Target, a CS domain-containing protein from Mollusca (possibly a single domain of it): MATNVITPSYACDEKKKDGFVRVIVGIRNLTTTRKGIKLVKKPDNAEVNVTFEESSLSLIVTGKQKGELKGKTFELKIKKLPHEINSTKSYYEVDEDRVLLFLKKNEDKSWYPELESGLETAEEEEEDQGGGKG

Starting binder, a nanobody (VHH): QVQLVESGGGVVQPGRSLRLSCAASGFTFRLYPMGWYRQAPGKQRELVASISSSGRRTNYADSVKGRFTISRDNSKNTMYLQMNSLKPEDTAVYYCATGDSDGGFSADYWGQGTQVTVSS

In silico complex, binder last:
Amino acid sequence: MATNVITPSYACDEKKKDGFVRVIVGIRNLTTTRKGIKLVKKPDNAEVNVTFEESSLSLIVTGKQKGELKGKTFELKIKKLPHEINSTKSYYEVDEDRVLLFLKKNEDKSWYPELESGLETAEEEEEDQGGGKG
Amino acid sequence: QVQLVESGGGVVQPGRSLRLSCAASGFTFRLYPMGWYRQAPGKQRELVASISSSGRRTNYADSVKGRFTISRDNSKNTMYLQMNSLKPEDTAVYYCATGDSDGGFSADYWGQGTQVTVSS
């Protein structure tokens, strides 16, 4: 059975949390449920795995066996960020149809104008069937 | 860069309808929540309605619930506000906005506004 790997679109801004670049990753049909007394949103139809490193990040969203994301895997991999981040202070949140990545900047400086071109200058959006599973 | 252009305002009699449109450019529209605000003379700008990036979730001010409907078409980069059963109290400049919905809608960017006047 082949698994389609989808490269989601994303957008960036610096306005929402001081000292961070926020990356808004579109994951169409991702749903959430609020859990716990603080009602923190958790994904309910996919698994979300995020890895932050000093100059890179990886996001993998894998649809569960039930629901609208069954059989879908989304990957956003940024091989070289415009500037270095503090990986241990970086984090993510989940929202309806979106995953939000918060990259803690190592230096108190703006990443503009680099962010106007995205997080990498090379085209990183791929629809790759070569990773399918027979 | 971010541009939001409202249209569809006008002068109408009470009980009539208007449909506002907001054309968006300069950002990835489908990834951001949107909202309509209004400001009457001498009053503070207030949130009227908001809509999530996909359109799946909407919120309304109590004063417009059941009369106004927010919607969006991500293929056309356009948001709409259908305003039915208009009252004189709805008279205001209506602003299109985009921003964030973390803990409720908050606006980062605004359009120029379009005037809606409801009077006999």

The target site spans strands and loops, combining an acidic run (Asp95, Glu96, Asp97), basic residues (Lys16, Arg22, Arg34, Arg98) and the more hydrophobic Tyr10, Ala11 and Ile24. Numbering is sequential along each chain, without an antibody scheme. All structures and effects on binding come from a prediction model, not from laboratory measurement. Each step modifies the incumbent, the best design so far.

## Step 1: S54K

S54K in CDR2 is far inferior by the score. Ser54 hydrogen-bonds to target Asp97 and rests against it, whereas the lysine variant cannot be placed reliably. Its charge looks complementary, so size may be the problem.

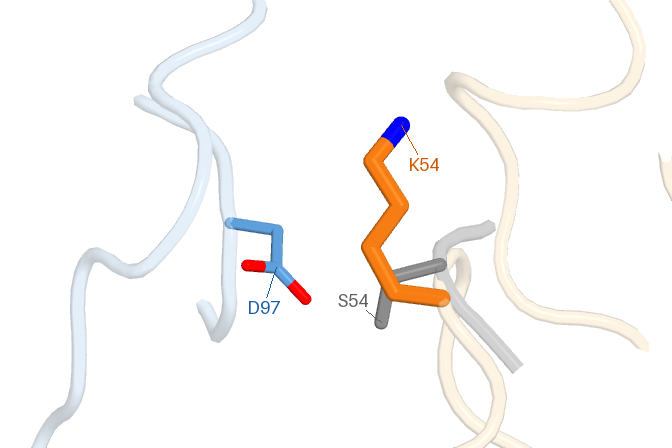
S54K, with the old side chain gray, the new one orange and target Asp97 blue. Dashes in these pictures mark polar contacts in a single prediction; the text follows the consensus of the predictions, so the two can differ.

## Step 2: D100Y

D100Y in CDR3 proves far inferior by the score. Asp100 forms salt bridges with target Arg22 and Arg98 and touches Lys16. Neutral tyrosine cannot make those bridges, which may explain why no dependable pose emerges.

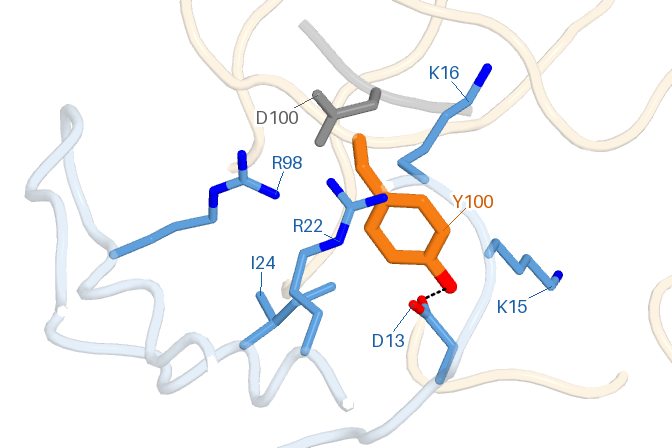
D100Y with nearby target residues, including Lys16, Arg22 and Arg98.

## Step 3: R30D

R30D in CDR1 is superior by the score and becomes the incumbent. Arg30 hydrogen-bonds to target Ser9, while aspartate has no lasting partner, so the contacts do not explain the gain.

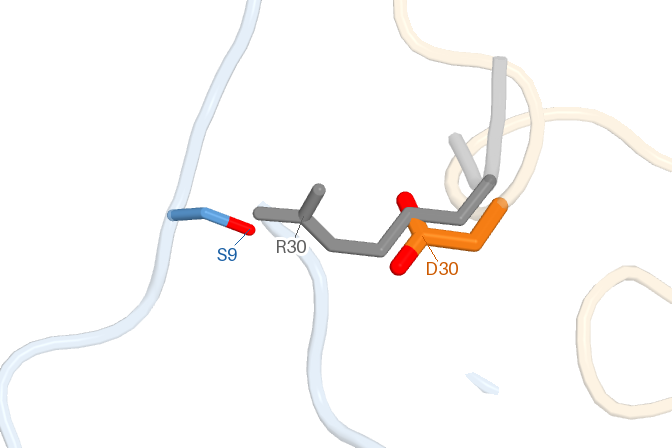
R30D beside target Ser9.

## Step 4: S53P

With S53P in CDR2, the design is superior by the score, and the replacement is kept. Both residues lie against target Asp97. Proline restricts the backbone and may hold the loop in a suitable shape.

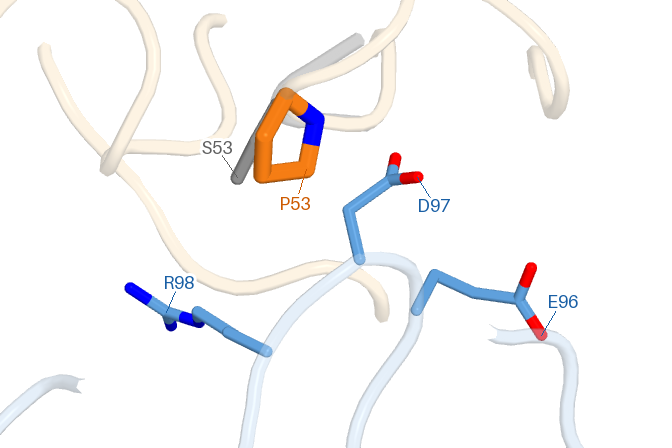
S53P with target Glu96, Asp97 and Arg98.

## Step 5: P33G/P53I/R57S

P33G/P53I/R57S, across CDR1 and CDR2, is far inferior by the score. Gly33 gives up proline's contact with target Arg98, and Ser57 loses arginine's salt bridge to target Glu96. Ile53 touches target Asp97 and Arg98, and binder Arg56 gains a bridge to Asp97, but binder Ser54 loses its backbone hydrogen bond there. Looser loops and the lost charge pair are both plausible causes.

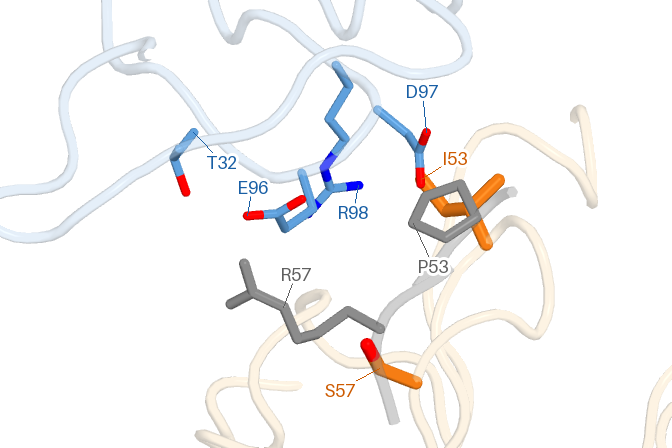
P53I/R57S with target Thr32, Glu96, Asp97 and Arg98.

## Step 6: D30N/D102I/D108Y

By the score, D30N/D102I/D108Y is inferior. Position 30 remains unengaged. In CDR3, Ile102 forfeits aspartate's salt bridges to target Arg34 and Lys41, while Tyr108 exchanges a bridge to target Arg22 for a hydrogen bond and packing. Binder Asp100 gains contacts, but removing three acidic side chains may weaken the match to the target's basic residues.

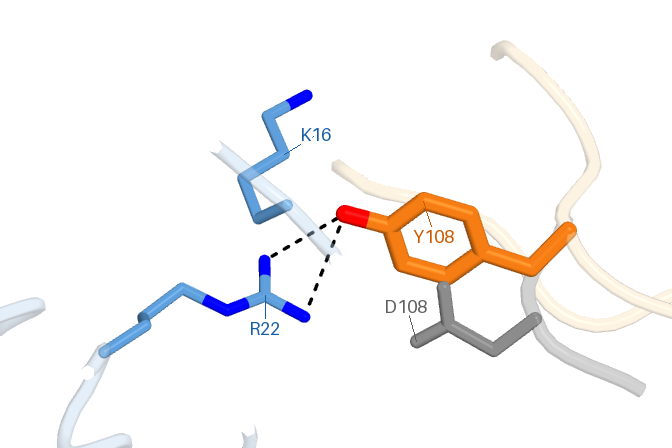
D108Y near target Lys16 and Arg22.

## Step 7: S101P

S101P in CDR3 comes out inferior by the score. Serine's hydrogen bond to target Asp95 disappears, and proline supplies no stable substitute. Binder Asp100 also comes close to Asp95, possibly adding repulsion.

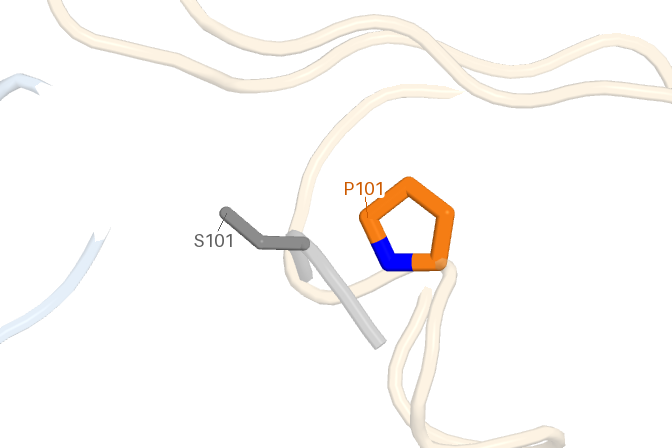
S101P, with the old binder overlaid on the new pose.

## Step 8: S54Y

S54Y leaves the design far inferior by the score. Tyrosine leans on target Arg28 and Asp97 but loses serine's backbone and side-chain hydrogen bonds to Asp97, and binder Pro53 also parts from that residue. Bulk appears to disturb a close polar fit.

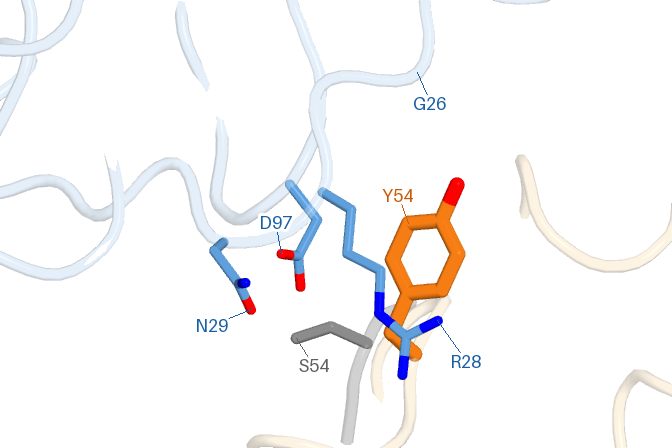
S54Y among target Gly26, Arg28, Asn29 and Asp97.

## Step 9: S101Y/S106K/D108E

The CDR3 combination S101Y/S106K/D108E is superior by the score, and all three replacements join the incumbent. Tyr101 packs against target Asp95, to which serine was hydrogen-bonded. Lys106 and Glu108 have no persistent partners, whereas Ser106 grazed target Lys16 and Asp108 bridged to target Arg22 near the like-charged Asp13.

Binder Asp100 now pairs with Arg22, and CDR2 gains packing on target Thr31 and Arg98, although binder Asp102 loses its salt bridges. The gain may reflect this wider rearrangement, and no single replacement can be credited.

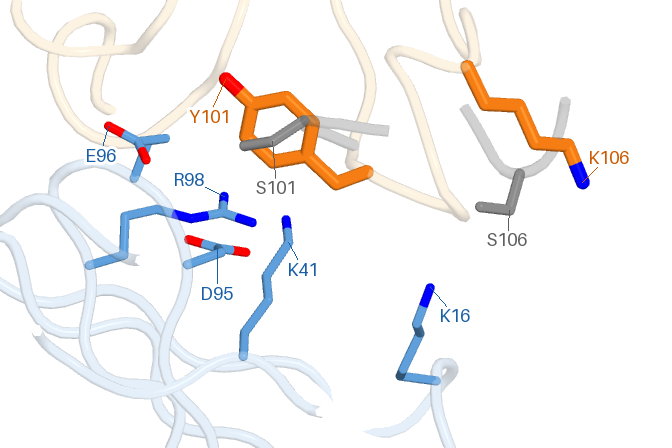
S101Y/S106K with target residues including Lys16, Asp95 and Arg98.

## Step 10: A107P

A107P in CDR3 is about level by the score, so the incumbent stays. Neither residue holds a contact with the target, consistent with the lack of change.

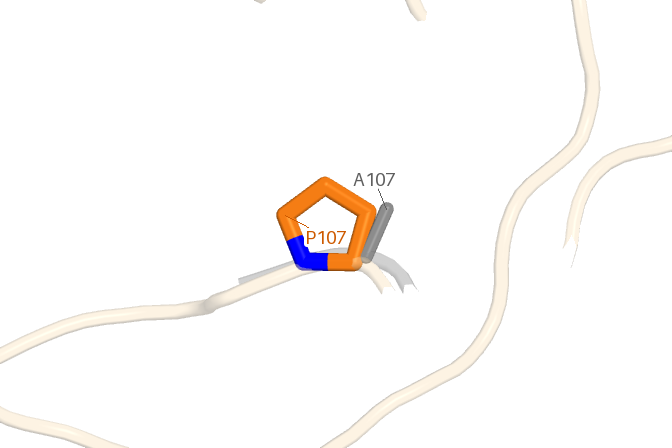
A107P, with no target residue near enough to draw.

## Step 11: P53T/D100T/Y101D

P53T/D100T/Y101D is far inferior by the score. No reliable pose results. The replacements remove Pro53 and Tyr101, which pack along the target's acidic run, and the Asp100 charge that pairs with target Arg22 and Arg98. Asp101 might also repel target Asp95, but these effects cannot be separated.

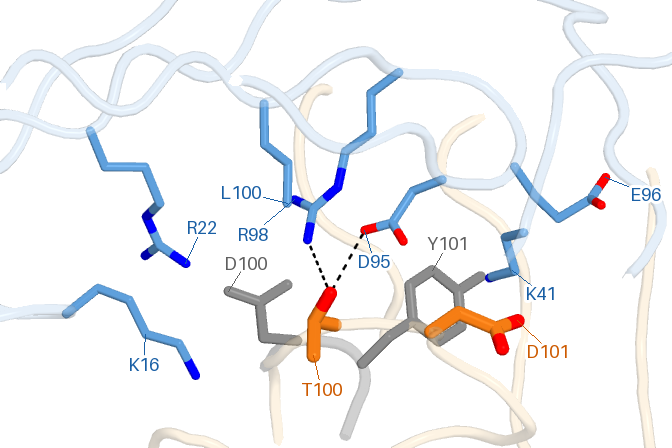
D100T/Y101D with target residues including Arg22, Asp95 and Arg98.

## Step 12: R57E/Y101A/G103T

By the score, R57E/Y101A/G103T is far inferior. Glu57 puts a negative charge beside target Glu96, where arginine formed a salt bridge. Ala101 only brushes target Asp95, and Thr103 loses glycine's backbone hydrogen bond to target Arg34. Any of these could contribute, and binder Arg56's switch from target Glu68 to the acidic run apparently does not compensate.

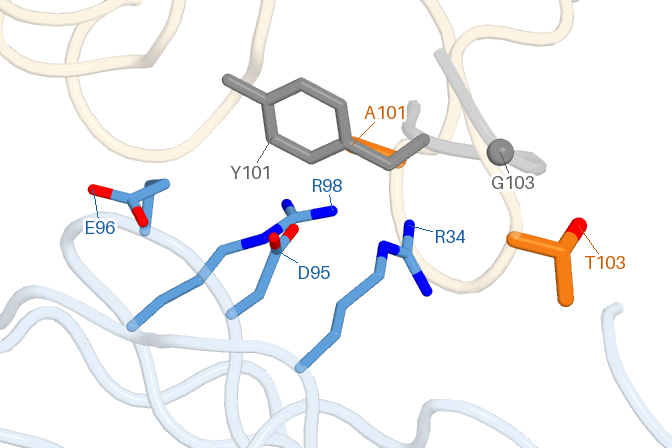
Y101A/G103T with target Arg34, Asp95, Glu96 and Arg98.

## Step 13: S54N

S54N turns out far inferior by the score. Asparagine still touches and hydrogen-bonds to target Asp97, but the backbone bond is gone, and binder Ser52 and Pro53 lose their hold on that residue. With lysine and tyrosine also faring badly, position 54 seems to need small size as well as polarity.

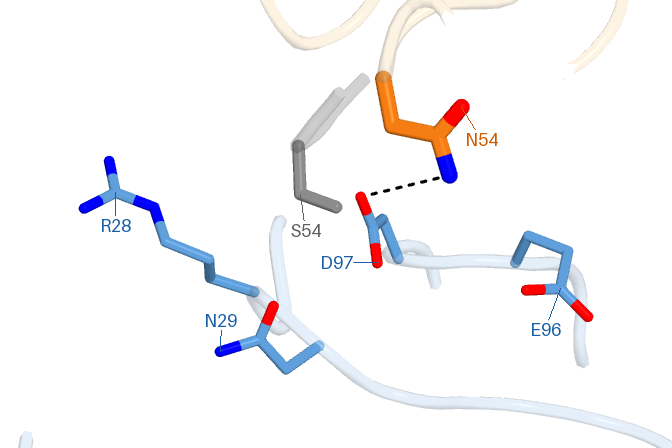
S54N with target Arg28, Asn29, Glu96 and Asp97.

## Step 14: D30P

D30P roughly ties with the incumbent by the score and is not adopted. Aspartate only skims target Ser9, and proline has no regular partner. The benefit in step 3 may therefore come more from removing arginine than from adding an acid.

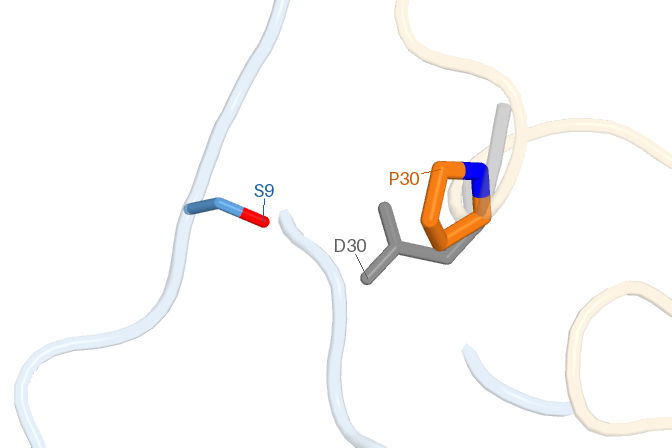
D30P beside target Ser9.

## Step 15: D100Y

On the current incumbent, D100Y is far inferior by the score. Tyrosine hydrogen-bonds to and rests against target Lys16, but the salt bridges to Arg22 and Arg98 vanish, as does binder Gly103's bond to target Arg34. Those bridges appear to outweigh any repulsion between aspartate and target Asp95.

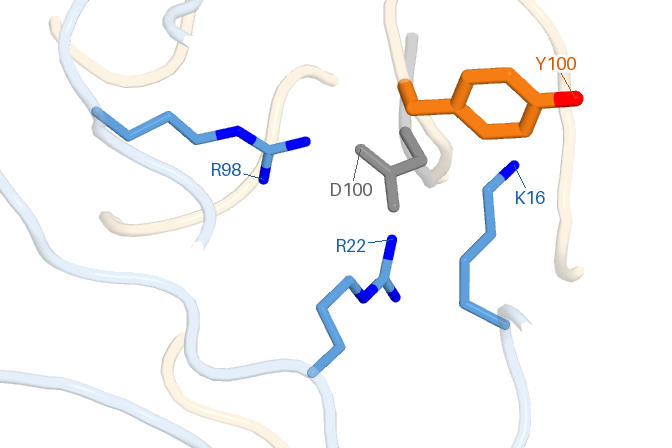
D100Y with target Lys16, Arg22 and Arg98.

## The resulting design

The best design is that of step 9, carrying R30D/S53P/S101Y/S106K/D108E. It is far superior to the start by the score, and its interface is predicted with confidence.

Final sequence: QVQLVESGGGVVQPGRSLRLSCAASGFTFDLYPMGWYRQAPGKQRELVASISPSGRRTNYADSVKGRFTISRDNSKNTMYLQMNSLKPEDTAVYYCATGDYDGGFKAEYWGQGTQVTVSS

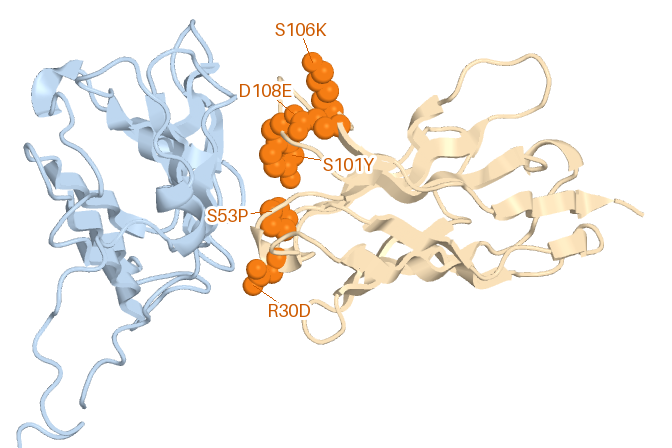
The whole complex, with the target pale blue, the binder pale orange and side chains that differ from the start as orange spheres.

## What this target wants

The predictions favor a compact CDR2 around target Asp97, with binder Ser52 and Ser54 hydrogen-bonding and Pro53 packing. They also favor an acid at binder position 100 to pair with target Arg22 and Arg98. Single replacements support Pro53, Ser54 and Asp100.

Support is less direct for a basic residue at binder position 57 facing target Glu96, tyrosine at 101 against target Asp95, and glycine at 103 beside target Arg34, since it comes from combined replacements. Binder Leu31 and Tyr32 cover the target's hydrophobic residues but remain untested.

For predicted binding, avoid larger side chains at binder position 54, tyrosine at 100, proline at 101, arginine at 30 and probably an acid at 57. Positions 30 and 107 both accept proline with little computed effect.